# An antibody Fv against a DUF2960 protein

The target is a DUF2960 domain-containing protein from Ferrimonadaceae, and the sequence used may be just one domain of it. The site is a mostly helical surface with an adjoining loop.

Target sequence: MALKLQYTYKGHTKVVGYANDKHHSMFEAAAAAEGLDLKRYQMLEQQVQMSTRDKKAHRDFRDNYFRDLGFSDIQVIRDEA

Starting Fv: VH: DVQLQESGPSLVKPSQTLSLTCSVTGDSMLLIFYSWIRKFPGNRLEYMGYVDFDGKAKYNPSLKSRISITRDTSKNQYYLDLNSVTTEDTATYYCANISLGYWGQGTLVTVSA VL: DIVLTQSPATLSVTPGNSVSLSCRASQSVSNYLHWYQQKSHESPRLLIKYASERASGIPSRFRGRGRGTRFRLSINSVETEDFGMYFCQQNNNFPTTFGGGTKLEIK

This is the structural model for those sequences.
């Protein structure tokens, strides 16, 4: 059984291989699949982590950032074929 | 590189509203949390609250009904309003992004009749 | 609110010697304990974040350690530029709170 990453980027849905031990999250994996640099995201995300312990604020920041990059429907799926 | 600077009155009368502005210059896109902190005579620091990347504020419960922190992202400014001040509100007021260690130079506000 | 108690209140040292500053929390703050330096007429400067991680541009002579309720800041071979106030700060629980400070002064 293999894990796959499904996401929509700028209106185009893709499925790629997903190695969970290679990326810390499906969001990082999706950005890597599109060749996007997350240096700025990581710097801003550190501010959120240090500024608040509210997990909803952490999730909202991540979701908004990736939406603004053009992502939607990022999910990990299990391929049993 | 980012700079923060506080501006506003240095003297406020009891019962009035203390209003301060924090102006952000340089690479302001690095800052997504904006805090107000004050330092009382005797060097005690008090965290007043913040406004976040969504424009949502959270306040120290000790100030809850008296404080408002807002922002204008088009001007790179954020604001402190503290209502119904007393002489106990005399302090040096700082705006800051404490997570990245950016602080303004501080502005002394004296509350006196 | 979480109370942070710093000791000693004042620490006199001859440049070149090493010192250690204490911060105790009234309850666990995990590693969400940070250290600042503030010199006279200057704004606070972040030194250490998350108990032990030096902030950008901070010399290696500054070292933090601790977890839970007990934290220390060490300064090896104190330099003349190091004199001033040192504060600990926690953000494990809202509101963020600060210690009362330790004044590092020349002996």
């Amino acid at each position: 059984m293999a894990l796959k990453l499904q996401y929509t980027y700028k209106g185009h849905t893709k499925v790629v291989g997903y190695a969970n031990d290679k990326h810390h999250s499906m969001f990082e994996a999706a950005a890597a699949a599109e060749g996007l640099d997350l240096k700025r995201y990581q710097m801003l995300e550190q501010q959120v982590q240090m500024s608040t312990r509210d997990k909803k604020a952490h999730r909202d920041f991540r979701d908004n950032y990736f939406r603004d990059l053009g992502f939607s429907d990022i999910q990990v799926i299990r391929d049993e074929a | 590189d980012v700079q923060l600077q506080e501006s506003g009155p240095s003297l406020v009368k009891p019962s009035q509203t203390l209003s301060l502005t924090c102006s952000v210059t340089g690479d302001s896109m690095l800052l997504i949390f904006y805090s107000w902190i004050r330092k009382f005579p005797g060097n005690r620091l008090e965290y007043m609250g913040y406004v976040d990347f969504d424009g949502k504020a959270k306040y120290n419960p000790s100030l809850k009904s008296r404080i408002s922190i807002t922002r204008d992202t088009s001007k790179n400014q954020y604001y402190l309003d503290l209502n119904s001040v007393t002489t106990e509100d005399t302090a040096t007021y700082y705006c800051a992004n404490i997570s990245l260690g950016y602080w303004g130079q501080g502005t002394l506000v004296t509350v006196s009749a | 609110d979480i109370v942070l108690t710093q000791s000693p209140a004042t620490l006199s040292v001859t440049p070149g010697n090493s010192v250690s500053l204490s911060c105790r929390a009234s309850q666990s703050v995990s590693n969400y304990l940070h250290w600042y330096q503030q010199k006279s007429h200057e704004s606070p400067r972040l030194l250490i974040k998350y108990a032990s991680e030096r902030a950008s541009g901070i010399p290696s002579r500054f070292r933090g350690r601790g977890r839970g309720t007990r934290f220390r800041l060490s300064i090896n071979s104190v330099e003349t530029e190091d004199f001033g106030m040192y504060f600990c700060q926690q953000n494990n629980n809202f509101p963020t709170t600060f210690g009362g400070g330790t004044k590092l002064e020349i002996k």

The site runs along a helix from Arg40 to Ser51, through loop residues Thr52 and Arg53, to helical Asp60 and Phe61. Below, antibody residues are marked heavy or light, and unmarked residues belong to the target. Numbering is sequential along each chain. All structures and binding effects here come from prediction rather than measurement.

## Heavy-chain aromatics near Val48

Design 1 makes two replacements, heavy Phe53→Trp and light Lys49→Phe. The original phenylalanine rests against Val48 and Phe61, and the lysine against Met50. Predicted affinity is essentially unchanged, so the starting Fv remains the running best. The tryptophan finds no steady partner, and the new phenylalanine only grazes Gln46. A salt bridge appears between heavy Asp27 and Arg40, perhaps offsetting the lost packing.

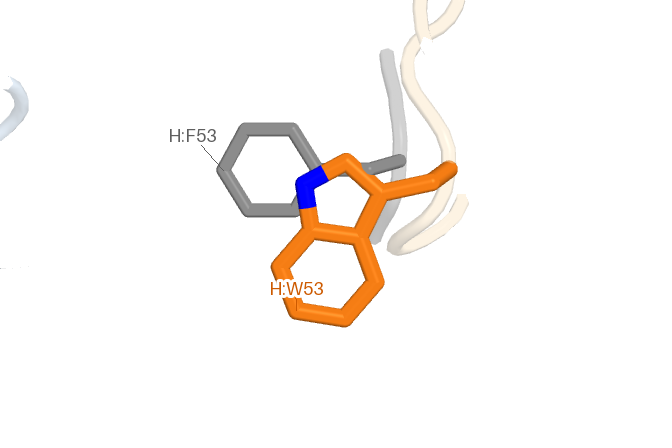
Heavy Phe53→Trp, with the old binder laid onto the new pose and no target residue near enough to draw; close-ups show old side chains in gray, new ones in orange and target residues in blue. Throughout, dashed lines are the polar contacts of just the one model drawn; the description keeps to bonds found in a majority of the models.

Design 2 combines heavy Ile32→Val, heavy Phe33→Val and light Tyr50→Leu. The isoleucine touches Leu44, Gln47 and Phe61, the phenylalanine covers Val48, Ser51 and Thr52, and the tyrosine meets Met50. The modelled interaction gets weaker. No reliable pose emerges, but all the side chains shrink, so lost packing is a plausible cause.

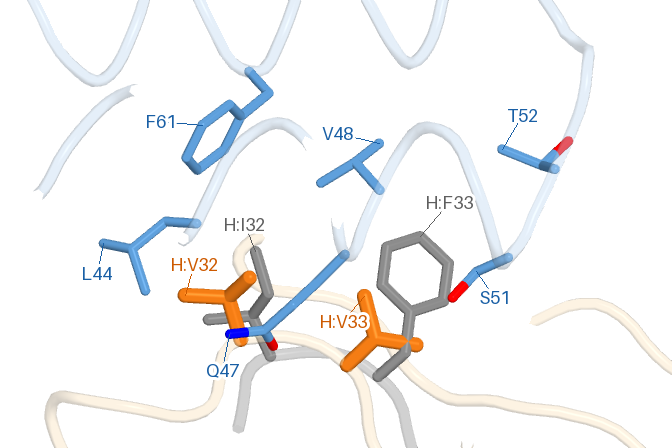
Heavy Ile32→Val and Phe33→Val with target Leu44, Gln47, Val48, Ser51, Thr52 and Phe61.

Design 3 pairs heavy Phe33→Pro, at the ring over Val48 and Ser51, with light Tyr32→Arg, at a ring lying against Arg53. It is far less likely to bind, by the model, and its placement is uncertain. Proline removes the aromatic surface and constrains the backbone, which may disturb CDR-H1.

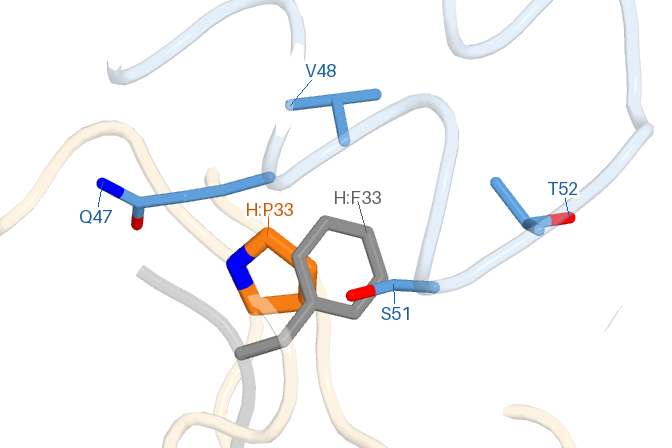
Heavy Phe33→Pro with target Gln47, Val48, Ser51 and Thr52.

Design 4 changes the same rings through heavy Phe33→Gly and light Tyr32→Met. It adds light Asn91→Phe, where the asparagine hydrogen-bonds to the Met50 backbone. Predicted affinity falls, again without a trustworthy pose. Each design that strips the ring from heavy 33 has fared poorly, suggesting a need for it, although other replacements always come along.

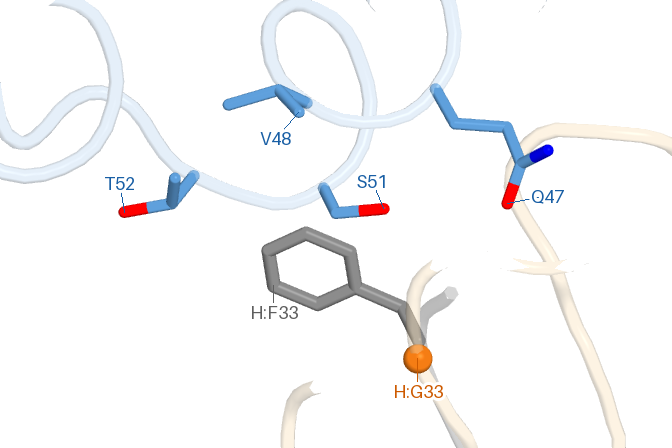
Heavy Phe33→Gly, laid onto the earlier design's pose, with target Gln47, Val48, Ser51 and Thr52.

Design 5 uses heavy Phe33→Tyr and heavy Phe53→Tyr, adding a hydroxyl to each ring that touches Val48. The modelled interaction gets stronger, and this becomes the running best. Heavy Tyr33 lies against Gln47, Val48 and Ser51 and makes a backbone hydrogen bond with Gln47, while heavy Tyr53 has no steady contact here. The heavy Asp27 bridge to Arg40 forms, and like-charge approaches to Lys56 and Asp60 disappear. Tyrosine plausibly suits a patch that is part hydrophobic and part polar, but neither replacement is tested alone.

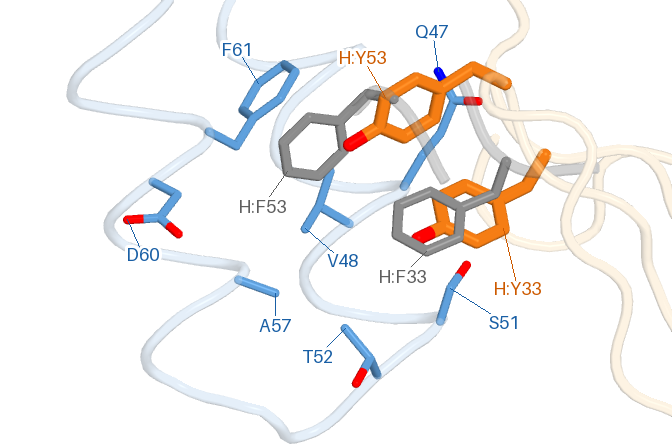
Heavy Phe33→Tyr and Phe53→Tyr with target residues including Gln47, Val48, Ser51 and Phe61.

## The flanks at Arg53 and Arg40

Design 6 brings heavy Leu31→Ile, at a residue that brushes Gln47, and light Tyr32→Arg, beside Arg53. Predicted affinity rises, and both are carried forward. The isoleucine remains marginal, while the arginine hydrogen-bonds to the backbone of Gln49 and Met50 and lies along Arg53. Arginine is a good donor to carbonyls near a helix end, which may outweigh the neighbouring positive charge. Its presence in design 3 now points suspicion there toward the proline.

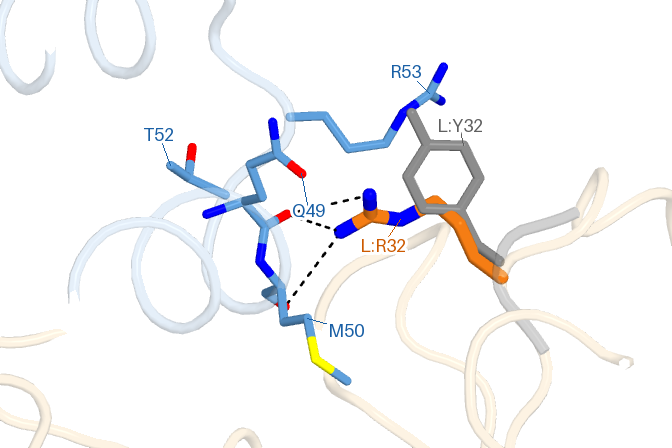
Light Tyr32→Arg with target Gln49, Met50, Thr52 and Arg53.

In design 7, heavy Asp27→Ala changes the salt-bridge partner of Arg40, and heavy Tyr50→Ile changes a residue that skims Ser51. The pair is predicted to destabilize the complex greatly. Alanine makes no steady contact, and isoleucine still only skims Ser51. Heavy Leu30 also loses Leu44, and heavy Ile32 loses Phe61, so the missing charge pair may have helped seat CDR-H1.

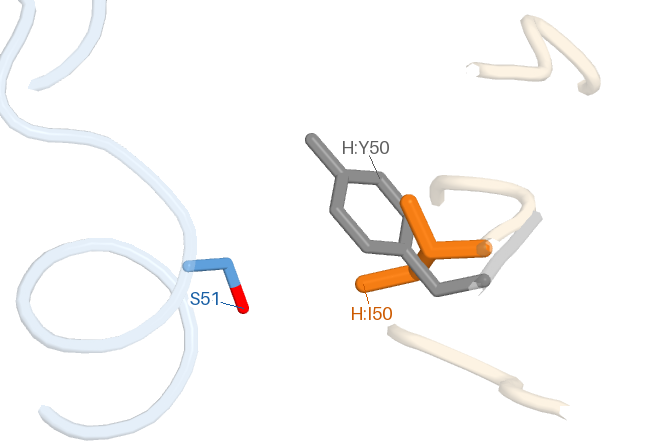
Heavy Tyr50→Ile with target Ser51.

Design 8 reverses an earlier step with heavy Ile31→Leu, at the fringe of Gln47, and adds light Asn92→Ile, where asparagine hydrogen-bonds to Arg53. The modelled interaction weakens. Leucine makes the same faint contact, and light Ile92 lies against Arg53 with a backbone hydrogen bond. Losing a polar side chain beside arginine may cost something, though the reversal could also contribute.

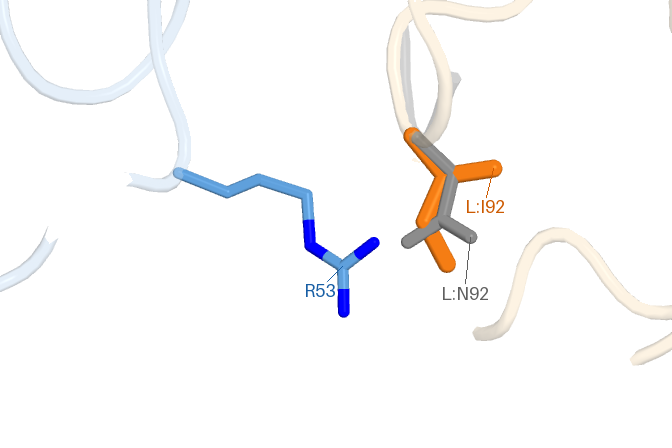
Light Asn92→Ile with target Arg53.

## The CDR3 loops around Met50

Design 9 combines heavy Ser99→Ala, light Asn91→Ser and light Thr96→His. The original serine touches Gln47 and Met50 and has a backbone hydrogen bond with Gln46. The asparagine bonds to the Met50 backbone, and the threonine has no steady partner. This design is more likely to bind, by the model, and becomes the running best. Heavy Ala99 nestles against Gln46, Gln47 and Met50, light His96 reaches Ser51, and light Ser91 makes only glancing contacts. Heavy Leu100 also gains Gln46. Closer packing seems to compensate for the lost hydrogen bonds, with the credit shared among the replacements.

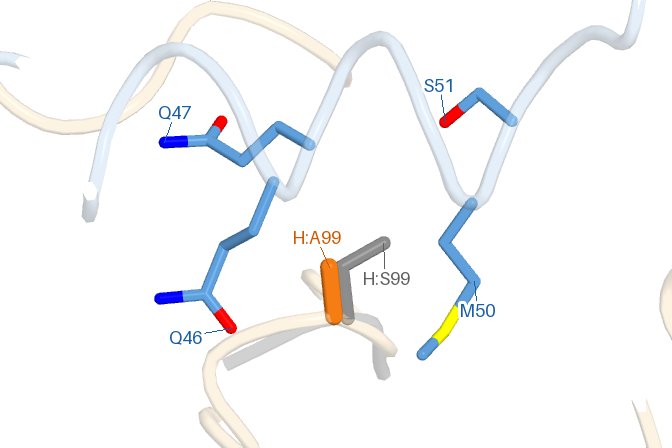
Heavy Ser99→Ala with target Gln46, Gln47, Met50 and Ser51.

Design 10 revisits the alanine against the helix and the histidine at Ser51, with heavy Ala99→Gly and light His96→Met. Predicted affinity holds level, and the running best stays. Glycine trades packing for a backbone hydrogen bond with Gln46, methionine keeps the Ser51 contact, and heavy Ile98 gains Met50. These exchanges apparently balance.

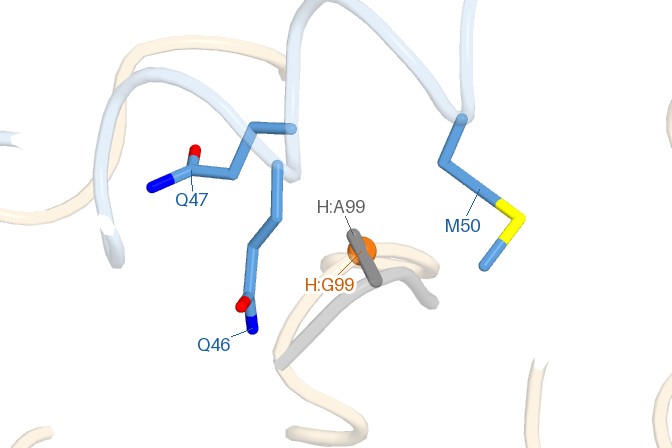
Heavy Ala99→Gly with target Gln46, Gln47 and Met50.

## The Leu44–Phe61 patch and neighbouring loops

Design 11 tries heavy Ile32→Trp and light Asn92→Lys. The isoleucine sits against Leu44, Gln47 and Phe61, and the asparagine against Arg53. Predicted affinity falls sharply. Tryptophan keeps the same partners, but heavy Asp27 and Leu30 lose Arg40, and heavy Tyr53 loses the Phe61 contact it has in the running best. The bulky ring may displace its neighbours, while the lysine puts more positive charge beside Arg53.

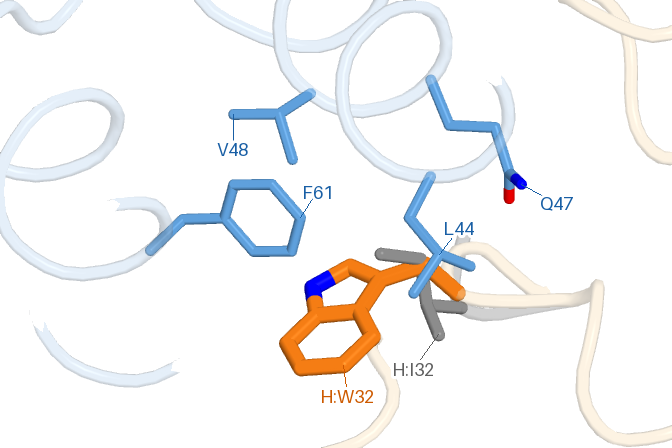
Heavy Ile32→Trp with target Leu44, Gln47, Val48 and Phe61.

Design 12 repeats heavy Ile32→Trp with heavy Tyr53→Asp and light Tyr50→Phe, whose original rings touch Phe61 and Met50, respectively. The modelled interaction gets much weaker. Aspartate has no steady partner, while phenylalanine meets Gln49 and Met50. Tryptophan again keeps its contacts, and the Arg40 salt bridge again disappears, supporting the idea that it crowds the loop.

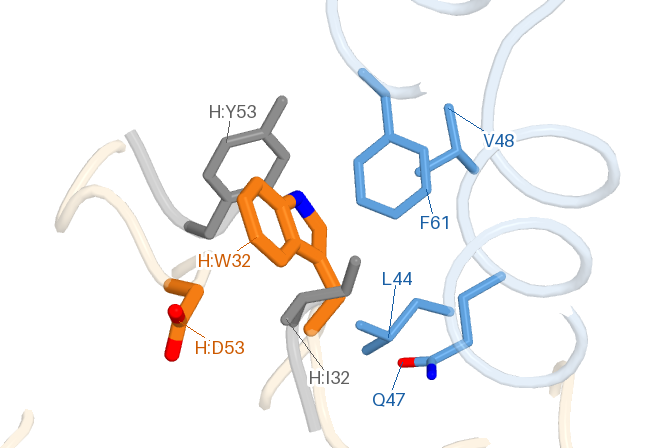
Heavy Ile32→Trp and Tyr53→Asp with target Leu44, Gln47, Val48 and Phe61.

Design 13 makes heavy Asp54→Lys, Gly55→Asp and Ile98→Leu. The first two original residues have no steady target contact, and the isoleucine grazes Met50. The combination is predicted to stabilize the complex and becomes the running best. Heavy Lys54 just reaches Asp60, heavy Asp55 has no steady partner, and heavy Leu98 still grazes Met50. A positive charge near Asp60 could help, but these faint contacts explain little.

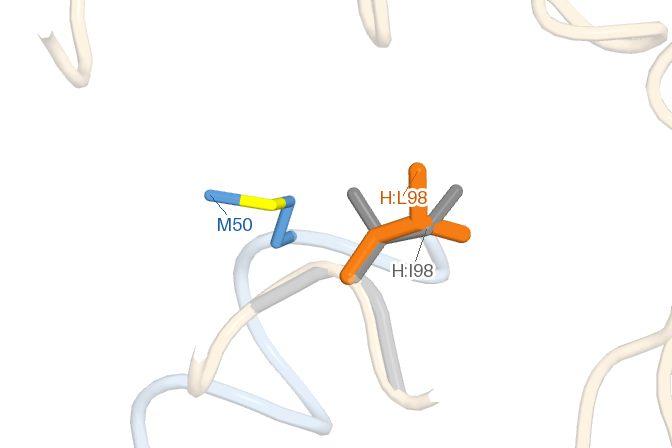
Heavy Ile98→Leu with target Met50.

Design 14 combines heavy Ile32→His, at the Leu44–Phe61 patch, with heavy Tyr50→Gln and light Tyr50→Asn. The heavy tyrosine brushes Ser51 and Thr52, and the light one lies against Met50. The design is less likely to bind, by the model. Histidine keeps Leu44 and the backbone bond with Gln47 but loses packing against Gln47 and Phe61. Asparagine hardly reaches Met50. Glutamine's new bond to the Ser51 backbone apparently cannot repay the lost nonpolar contact.

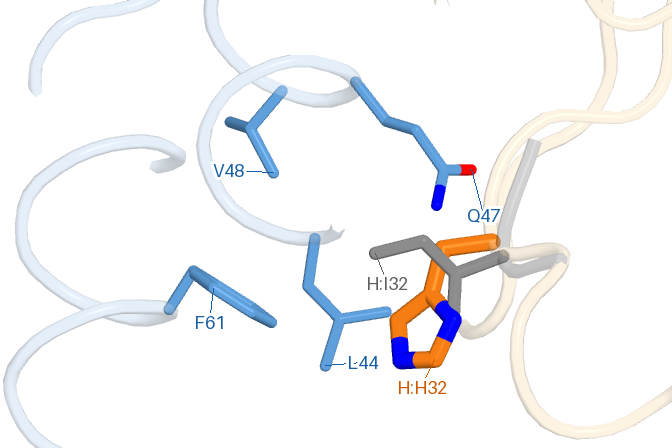
Heavy Ile32→His with target Leu44, Gln47, Val48 and Phe61.

## CDR-H1 along the helix

Design 15 makes heavy Asp27→Trp, heavy Ile32→Val and light Arg32→Glu. These change the partner of Arg40, a contact with Phe61, and the donor to the Gln49 and Met50 backbone. Predicted affinity falls. Tryptophan finds no steady partner, and valine stops short of Phe61. Glutamate forms a salt bridge with Arg53 but gives up the backbone bonds, so the new charge pair seems insufficient to cover the combined losses.

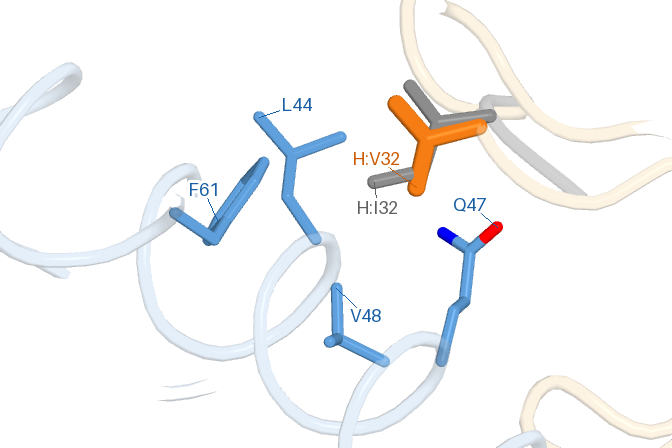
Heavy Ile32→Val with target Leu44, Gln47, Val48 and Phe61.

Design 16 carries heavy Ser28→Ala, Met29→Ser and Ala57→Ile. Of the original residues, only the methionine reaches the target, lightly touching Arg40 and Leu44. The modelled interaction is about as strong as before, and the running best stays. Heavy Ser29 hydrogen-bonds to Arg40, the other new residues have no steady contact, and heavy Leu30 loses Leu44. Gain and loss may cancel.

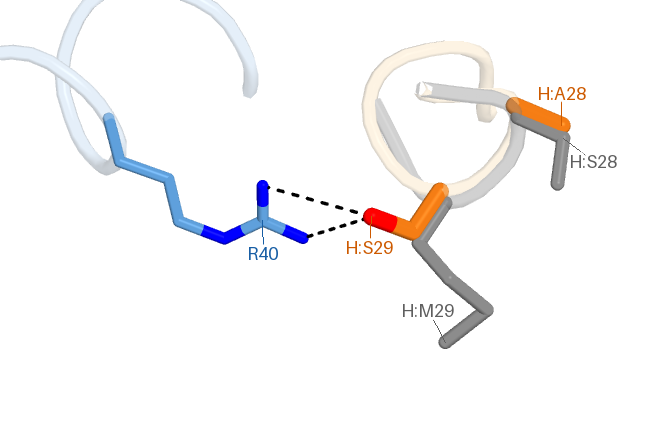
Heavy Met29→Ser and Ser28→Ala with target Arg40.

Design 17 uses heavy Leu30→Phe, heavy Ala99→Pro and light His34→Phe. The leucine spans Arg40, Met43 and Leu44, the alanine meets Gln46, Gln47 and Met50, and the histidine touches Met50. The set is predicted to destabilize the complex. Heavy Phe30 loses Leu44 and heavy Pro99 loses Gln46, while light Phe34 keeps Met50. The Arg40 salt bridge also breaks, suggesting that the stiffer residues fit the helix less well.

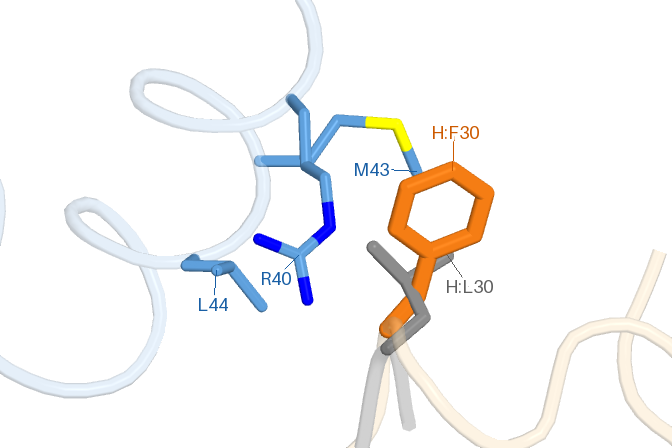
Heavy Leu30→Phe with target Arg40, Met43 and Leu44.

## The whole interface

Design 13 is the best overall, with a confidently modelled interface and predicted affinity far above that of the starting Fv. It carries heavy Ile31, Tyr33, Tyr53, Lys54, Asp55, Leu98 and Ala99, together with light Arg32, Ser91 and His96.

Final Fv: VH: DVQLQESGPSLVKPSQTLSLTCSVTGDSMLIIYYSWIRKFPGNRLEYMGYVDYKDKAKYNPSLKSRISITRDTSKNQYYLDLNSVTTEDTATYYCANLALGYWGQGTLVTVSA VL: DIVLTQSPATLSVTPGNSVSLSCRASQSVSNRLHWYQQKSHESPRLLIKYASERASGIPSRFRGRGRGTRFRLSINSVETEDFGMYFCQQSNNFPHTFGGGTKLEIK

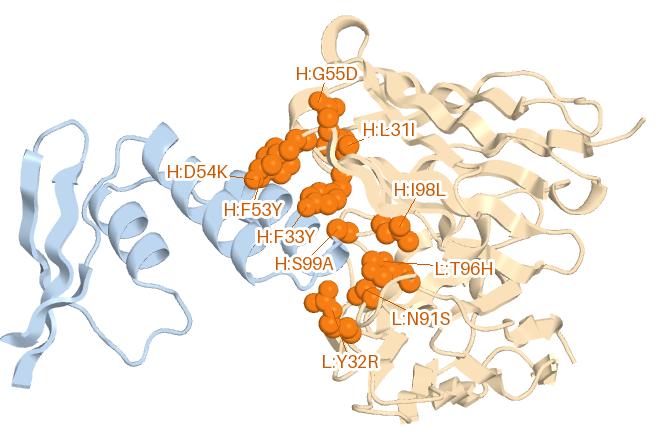
The final complex, with the target in pale blue, the binder in pale orange and side chains that differ from the start as orange spheres.

The predictions favor a binder that closely follows the helix around Gln47 and Met50. Gln47 takes backbone hydrogen bonds from heavy Leu30, Ile32 and Tyr33, and another hydrogen bond from heavy Asn97. The favored side chains are medium-sized aliphatics at heavy 30 and 32, aromatics at heavy 33 and 53, and a small residue at heavy 99 beside heavy Leu100. Met50 is enclosed by light His34, Lys49 and Tyr50, while either histidine or methionine at light 96 can cover Ser51.

On the flanks, the predictions favor aspartate at heavy 27 for Arg40, arginine at light 32 for the backbone at the helix end, and neutral, polar asparagine at light 92 beside Arg53. Because replacements always come in groups, each preference is an inference. The changes to avoid appear to be removing the ring at heavy 33, enlarging, shortening or adding polarity at heavy 32, placing lysine at light 92, and giving up the Arg40 salt bridge.